# Nanobody recognition of a phage tail assembly protein

The target is a phage tail assembly protein from Endozoicomonadaceae.

Target sequence: MVKGAEKITLAFPIEVDGTETDTLYLRRPKVRDLKLMDSFSGDVEKSIQLLAALCEIPPTSVEDMDTADFERCSKKVEGFMQSAGKTSGTSSRG

Starting nanobody, numbered sequentially along the chain: QVQLQESGGGLVQAGGSLRLSCAASGSVTSNHLRGWYRQAPGKQREFVAISTSGSTDYAGSVKGRFTISRDNAKNTVYLQMNSLEPEDTAVYYCNVFKGLFFYWGQGTQVTVSA

Here is the predicted structure of the unmutated complex.
């Protein structure tokens, strides 16, 4: 498990290497990860390969994800890109 | 949604210069990765340049001739292309990587005549 990884609980579990899995741990992407996506054809394939790399799971497991879970992962990745360290101690109450 | 608008292409003689612009709007912010790719007829799309908040990188074939720059207040990236060669003829695409998804503009044609 990578330090700084974000935990995501799947609404629809998937199988990873023969084991049912309902939790993914996303690490922060590096520029190297994005450059490696140039080696894949098609924008959808790039998206699958990137998430697989960030979660350290097989691309075939990502292909089995519910699209709502995939979109939630995409939003978490956006958070990494938009604002490193934006949690400056202010808590939301609501 | 993400919207990308490229401009600045055209016809230029070899040895000339062009400056491409890519304005982003919608949900794109200054910290999204943005770059330039190009596609010549009959070839695969190839990387040209990428700009992050702290660094740039270039394809070997354009290094020293092309310069990427950013204006974060305008949400715009630029590609200054100097010493153009006929082999630089292609459609140039701006791209942004947002979350897990790539977004592309429609492209701007650059034609370099001998």
């Amino acid at each position: 498990m990578v330090k700084g990884a974000e935990k995501i609980t799947l609404a629809f579990p998937i199988e990873v290497d023969g084991t049912e899995t309902d939790t993914l741990y996303l690490r922060r992407p590096k520029v190297r990860d994005l450059k490696l996506m140039d080696s894949f054809s098609g924008d959808v394939e790039k998206s699958i390969q990137l998430l697989a790399a960030l979660c350290e799971i097989p691309p075939t497991s990502v292909e089995d994800m519910d699209t709502a879970d995939f979109e939630r992962c995409s939003k978490k990745v956006e958070g990494f890109m938009q604002s490193a360290g934006k949690t400056s101690g202010t808590s939301s109450r609501g | 949604q993400v919207q990308l608008q490229e401009s600045g292409g055209g016809l230029v003689q070899a040895g000339g210069s062009l400056r491409l612009s890519c304005a982003a709007s919608g949900s794109v912010t200054s910290n999204h990765l943005r770059g330039w790719y190009r596609q010549a007829p009959g070839k695969q799309r190839e990387f040209v340049a990428i700009s992050t908040s702290g660094s740039t990188d270039y394809a070997g074939s354009v290094k020293g001739r092309f310069t990427i720059s950013r204006d974060n207040a305008k949400n715009t990236v630029y590609l200054q292309m100097n010493s153009l060669e006929p082999e630089d003829t292609a459609v140039y695409y701006c791209n942004v990587f947002k979350g897990l998804f790539f977004y592309w503009g429609q492209g701007t044609q650059v034609t370099v005549s001998a």

All structures and binding effects here are model predictions, and experiments might show something different.

## 1. F97L + G99P

The F97L + G99P variant is expected to bind more weakly than the starting design. In the nanobody's CDR3, F97 rests against target L34, L50 and M81, while G99 lies at the edge of contact with several target residues. The mutated nanobody cannot be placed reliably on the target. Leucine offers less surface than phenylalanine, and proline restricts a backbone that glycine leaves free, so either mutation could be responsible. Neither is kept.

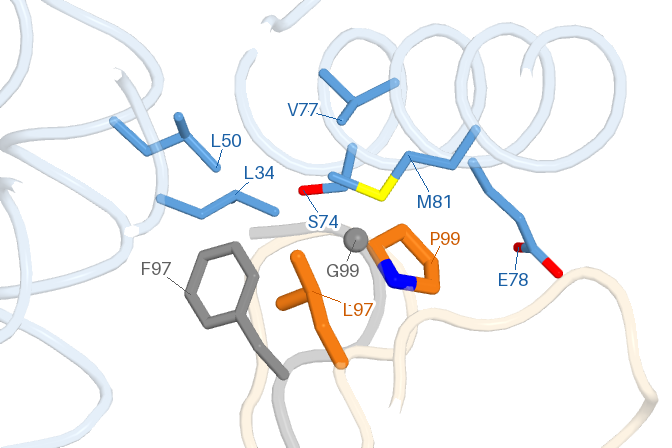
F97L + G99P near target L34, L50, V77 and M81, with old side chains in gray, new ones in orange and target residues in blue. These views use one predicted model apiece and draw its polar contacts as dashes; the text goes by what most predictions agree on, which may be fewer bonds.

## 2. F97W + F102L

For the F97W + F102L variant, the predicted affinity improves greatly over the starting design. W97 keeps the contacts with target L34, L50 and M81, and its larger ring also reaches M37 and K46. The binder's F102 previously covered those two residues, whereas the smaller L102 only brushes the target. Elsewhere, binder H32 gains a hydrogen bond to target E78 and binder F47 meets target K35, while binder N31 loses its packing against target M81.

Tryptophan plausibly fills this largely nonpolar patch more completely while leucine makes room, although the pair does not separate their effects. This becomes the best design so far.

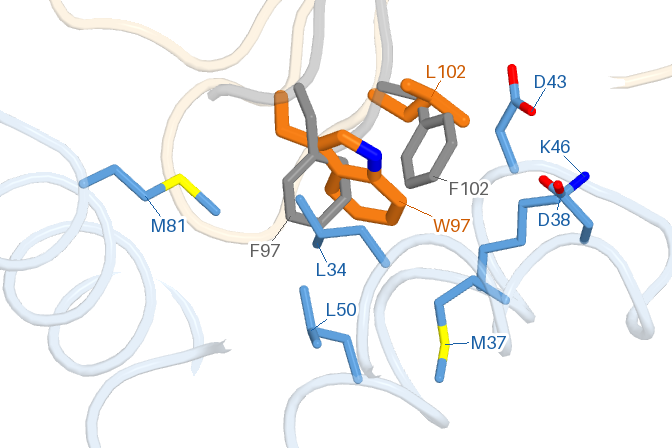
F97W + F102L with target L34, M37, K46, L50 and M81.

## 3. T29S

With T29S in place, the nanobody is expected to bind about as tightly as the best design so far. T29 in CDR1 only grazes target Q82, and serine, one methyl group smaller, makes no lasting contact. A new contact between binder I50 and target V31 brings no evident benefit. The mutation is not carried forward.

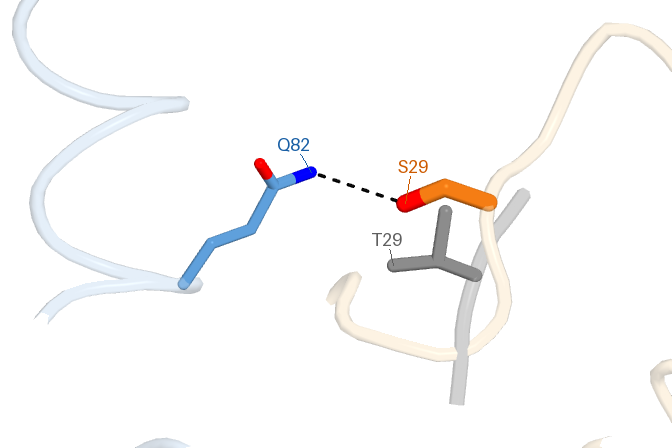
T29S beside target Q82.

## 4. H32V + K98S

The H32V + K98S variant is predicted to show binding on par with the best design so far. Binder H32 and K98 both lie against target E78, and the histidine hydrogen-bonds to it. Their shorter replacements hardly reach the target, and packing is also lost between binder N31 and target Q82 and between binder F47 and target K35.

The contacts do not explain why these losses cost so little, though polar interactions with a glutamate may gain little over its interactions with water. H32 and K98 stay.

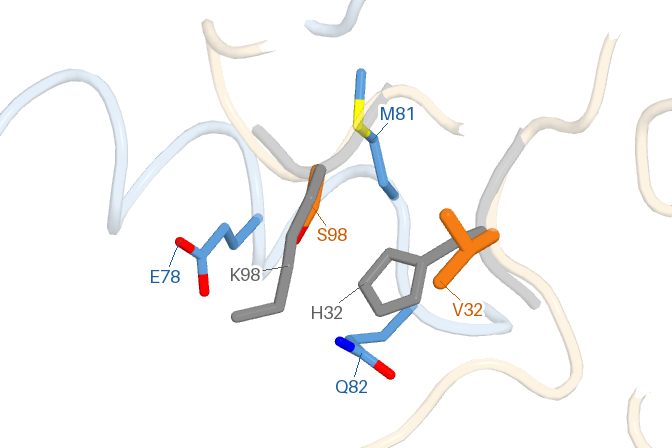
H32V + K98S with target E78, M81 and Q82.

## 5. L33M

For the L33M variant, the computed affinity holds steady. L33 in CDR1 sits against target L34 and M81, and methionine keeps both contacts while extending to target P29. The extra reach may be offset by the cost of ordering a more flexible side chain. The best design so far is unchanged.

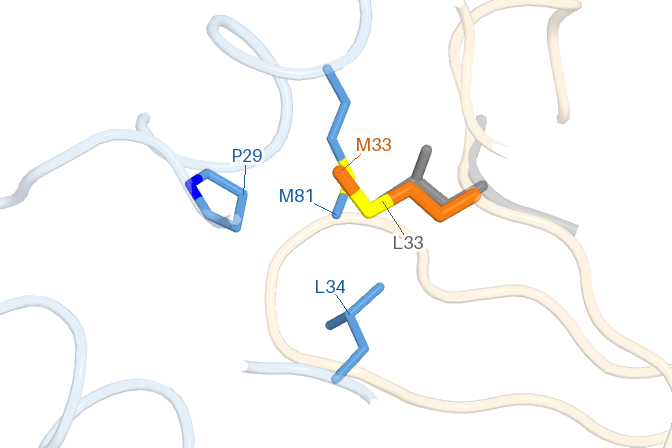
L33M with target P29, L34 and M81.

## 6. L100F + F101K

Once L100F + F101K is introduced, the nanobody is predicted to bind far more loosely. In the best design so far, L100 nestles among target L50, L51, F70, C73, S74 and V77, and its backbone hydrogen-bonds to target S47 and S74. Next to it, binder F101 covers target F70 and S74.

The variant has no dependable modelled complex. A bulkier ring in the pocket and a charge beside target F70 are both possible causes, and both mutations are dropped.

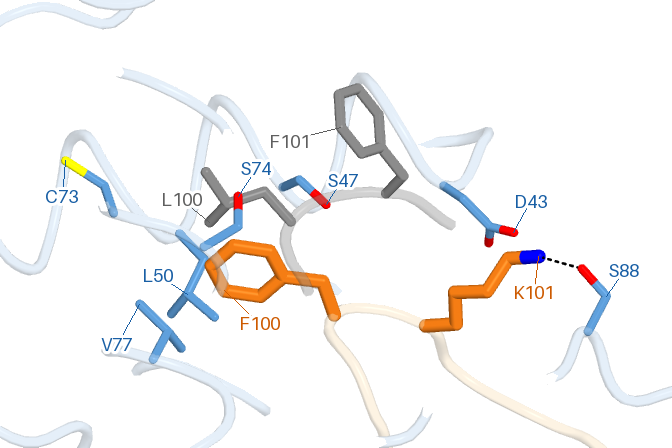
L100F + F101K with target S47, L50, C73, S74 and V77.

## 7. L100F + L102Y

The L100F + L102Y variant is expected to bind much more weakly than the best design so far. Phenylalanine again replaces the leucine in the pocket, and a large tyrosine replaces L102, which only skims target D43, K46 and S47. No trustworthy binding arrangement emerges. Suspicion falls on L100F, shared with design 6, but each design has a second mutation that could contribute. Both leucines stay.

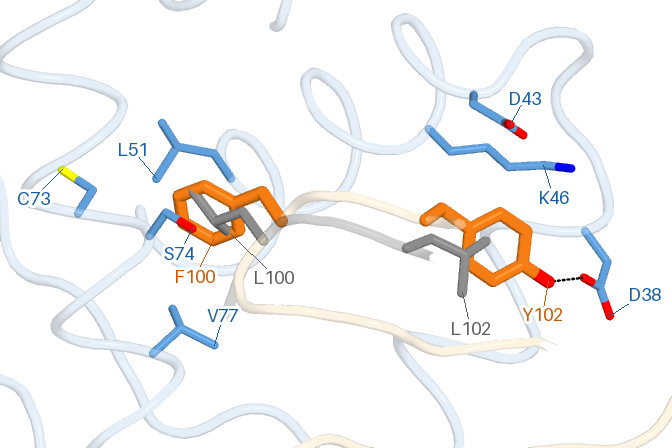
L100F + L102Y with target D43, K46, L51, C73 and V77.

## 8. W97F + K98L

For the W97F + K98L variant, the predicted affinity declines sharply. Phenylalanine at binder position 97 retains target L34 and L50 but gives up M37, K46 and M81. L98 still lies against target E78, without a positive charge to complement it, and the hydrogen bond from binder H32 to that glutamate disappears.

Design 4 tolerates the loss of both the lysine and that hydrogen bond, so the smaller ring is the likelier cause, although leucine beside a carboxylate may add a penalty. The pair is discarded.

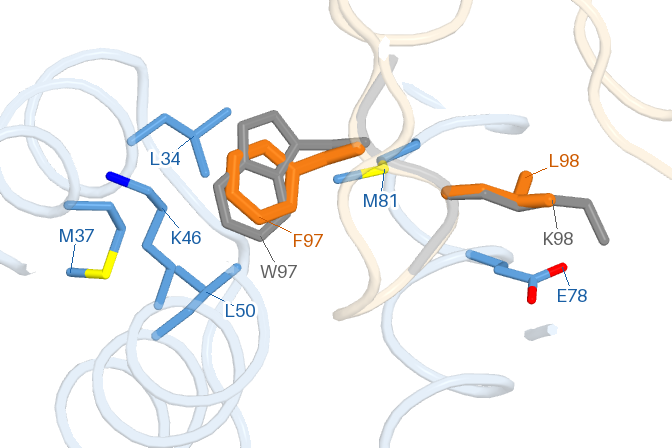
W97F + K98L with target L34, M37, K46, L50, E78 and M81.

## 9. L33P

Once L33P is introduced, the nanobody is predicted to bind the target more tightly. Proline touches target L34 and M81, just as leucine does, and binder D57 gains packing against target K35.

Since the partners of position 33 are unchanged, the benefit may lie in the backbone. Proline's ring could hold CDR1 in a shape suited to binding, which neither leucine nor the methionine of design 5 would enforce. L33P joins F97W + F102L in the best design so far.

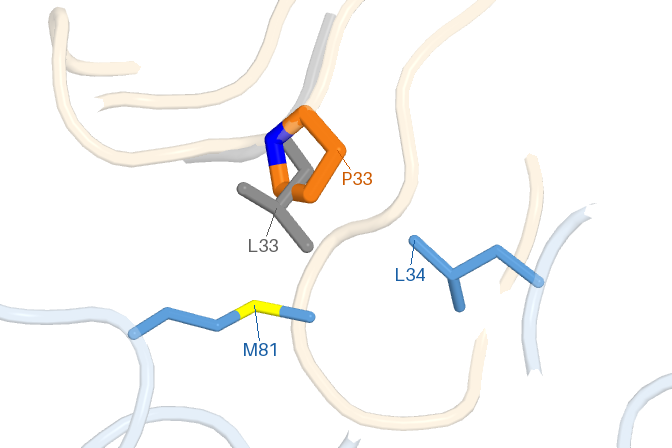
L33P with target L34 and M81.

## 10. T29S

The T29S variant, now built on the design containing P33, is expected to bind on par with the best design so far. As before, threonine makes only glancing contact with target Q82, and serine finds no stable partner. The methyl group seems to matter little in either setting, and the mutation is set aside.

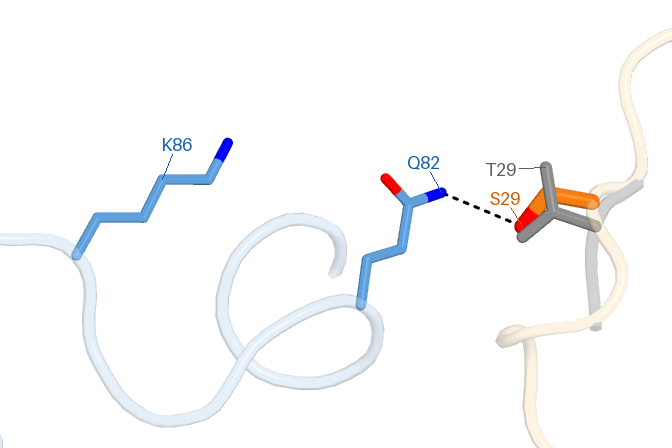
T29S with target Q82 and K86.

## 11. T29S + H32F

For the T29S + H32F variant, the modelled affinity improves. F32 gives up histidine's hydrogen bond to target E78 but spreads across E78, M81 and Q82, and binder S29 now settles against target Q82. Binder K98 loses its salt bridge to target E78.

A phenyl ring suits methionine and the methylene groups of glutamate and glutamine, so broader packing appears to outweigh the lost polar bonds. T29S alone is neutral, which points to H32F as the main contributor, though serine may help in its presence. Both mutations enter the best design so far.

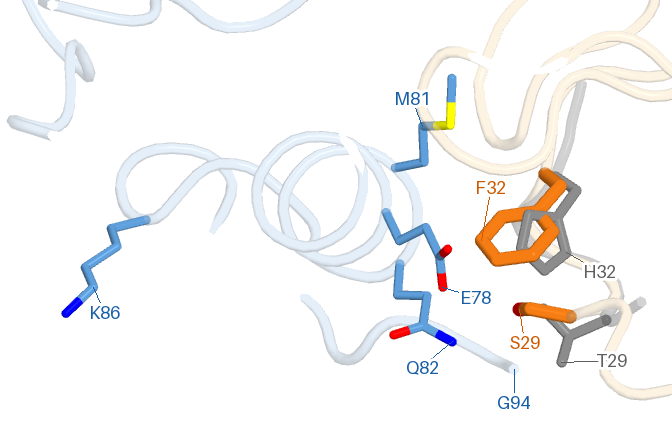
T29S + H32F with target E78, M81 and Q82.

## 12. T52S + S55M

With T52S + S55M in place, the nanobody is expected to bind as before. These CDR2 positions trade roles: shortening T52 loosens its contact with target V31, while the longer M55 takes up packing against the same valine. The loss and the gain may simply cancel. Neither mutation is retained.

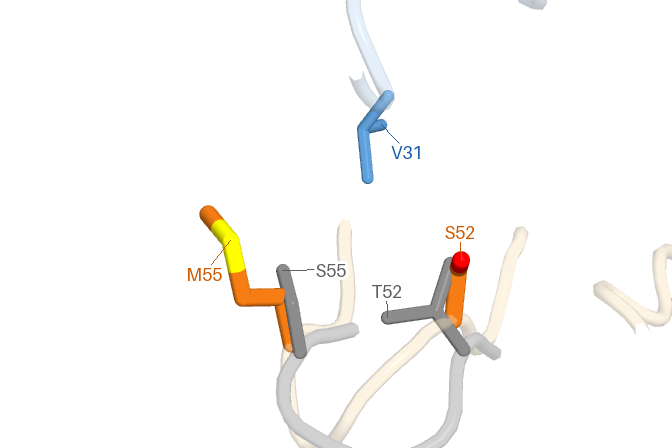
T52S + S55M beside target V31.

## 13. K98D + F101H

The K98D + F101H variant is predicted to show far weaker binding than the best design so far. Binder K98 lies against target E78, and binder F101 against target F70 and S74. The variant's placement is too uncertain to assign new contacts. Aspartate would bring a negative charge close to the glutamate, and histidine would offer target F70 a more polar ring. This design alone cannot distinguish the two effects, and it is dropped.

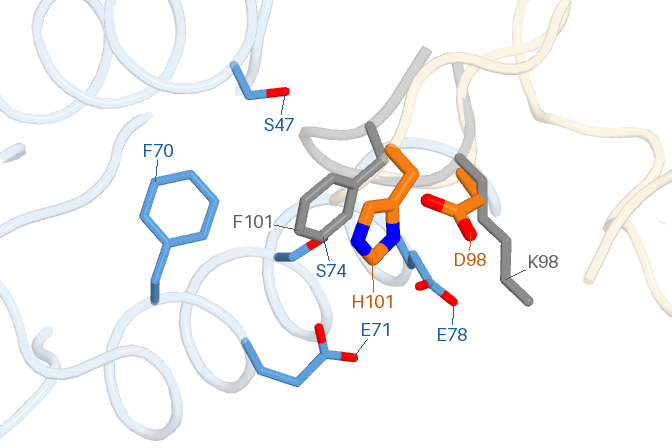
K98D + F101H, laid onto the earlier design's pose, with target S47, F70, E71, S74 and E78.

## 14. L100F

For L100F alone, the predicted affinity declines. F100 keeps the backbone hydrogen bonds to target S47 and S74 and all of leucine's packing partners, and it also presses against S47. Lost contacts therefore do not explain the result. The rigid, flat ring probably fits this pocket less comfortably than branched leucine.

The decline is milder than in designs 6 and 7, suggesting that F101K and L102Y add harm there, although those designs have a different parent. L100 stays.

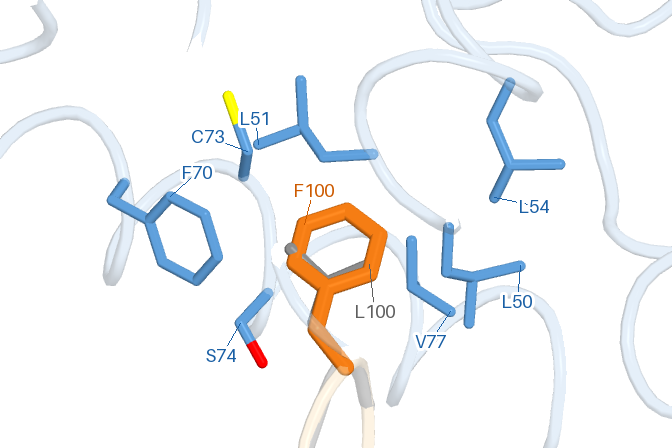
L100F among target L50, L51, L54, F70, C73, S74 and V77.

## 15. F32N + W97I

Once F32N + W97I is introduced, the nanobody is predicted to bind much more loosely. I97 touches target L34 and M81 but misses M37, K46 and L50, which tryptophan covers. N32 replaces aromatic packing with hydrogen bonds to target E78 and Q82. Binder S29 and N31 also gain hydrogen bonds to target Q82, and binder K98 regains its salt bridge, while binder S29 and T52 lose packing.

The added polar bonds apparently cannot make up for the lost nonpolar contact, though each mutation's share is unknown. Neither is kept.

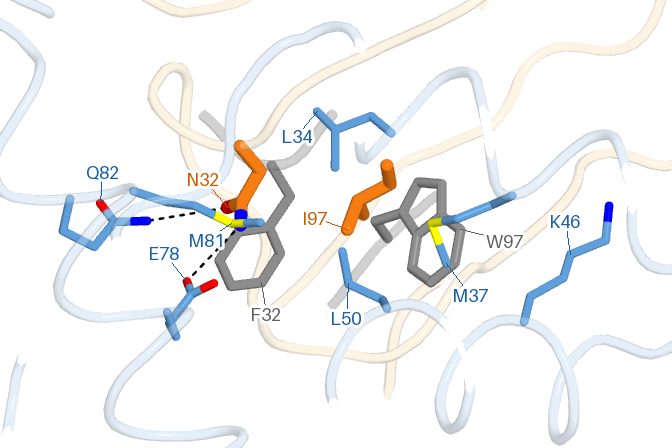
F32N + W97I with target L34, M37, K46, L50, E78, M81 and Q82.

## 16. W97A

The W97A variant is expected to bind far more weakly than the best design so far. Tryptophan spans target L34, M37, K46 and L50, whereas alanine's methyl group scarcely reaches target L34 and M81. This single mutation isolates the importance of the indole ring, and it supports the inference that shrinking position 97 also hurts designs 8 and 15. W97 stays.

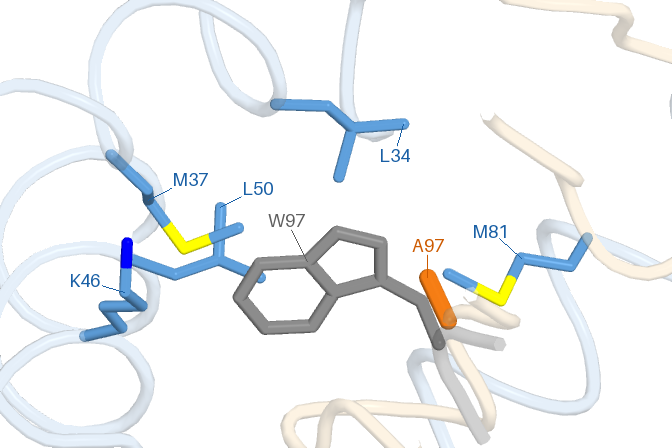
W97A with target L34, M37, K46, L50 and M81.

## 17. F101H

For the F101H variant, the computed affinity holds steady. Histidine leaves phenylalanine's partners, target F70 and S74, to lie against target E71 and hydrogen-bond to it, apparently an even exchange. The large loss in design 13 therefore probably comes from K98D, alone or in combination with histidine. F101H is not carried forward.

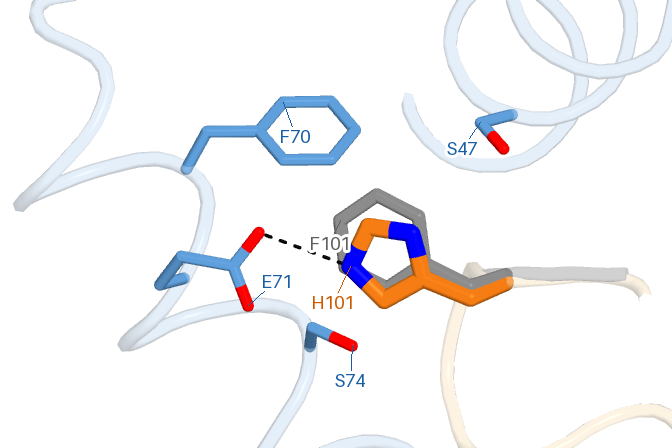
F101H with target S47, F70, E71 and S74.

## The final design and what the target favors

The best design overall is design 11, which carries T29S + H32F + L33P + F97W + F102L. It is predicted to bind far more strongly than the starting nanobody, and its interface is modelled with confidence.

Final sequence: QVQLQESGGGLVQAGGSLRLSCAASGSVSSNFPRGWYRQAPGKQREFVAISTSGSTDYAGSVKGRFTISRDNAKNTVYLQMNSLEPEDTAVYYCNVWKGLFLYWGQGTQVTVSA

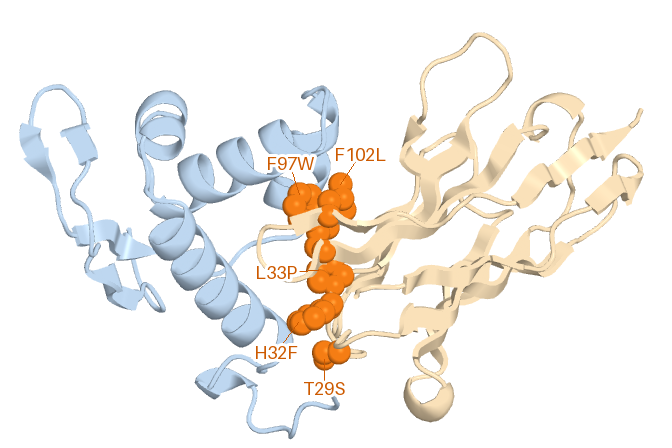
The whole final complex, with the target in pale blue, the binder in pale orange and the side chains that differ from the start as orange spheres.

The predictions favor a binder that lays well-fitted nonpolar side chains against the target's helices, chiefly from CDR3. Position 97 does best with tryptophan, spanning target L34, M37, K46 and L50. Position 100 prefers leucine to phenylalanine in the pocket lined by target L50, L51, F70, C73 and V77, with its backbone bonded to target S47 and S74.

In CDR1, the predictions favor proline at 33 against target L34 and M81, and phenylalanine at 32, alongside S29, over target E78, M81 and Q82. Binder Y37, D57 and W104 make polar contacts with target D38, K35 and D43, respectively, though no mutation tests them. Binder positions 29, 52 and 55 tolerate the changes tried, 101 accepts phenylalanine or histidine, and leucine at 102 works well beside W97.

The predictions argue against shrinking W97, placing phenylalanine at 100, or trading broad packing for extra hydrogen bonds. On the less certain evidence of paired mutations, they also disfavor an acidic residue at 98 beside target E78, proline at 99, lysine at 101 and tyrosine at 102.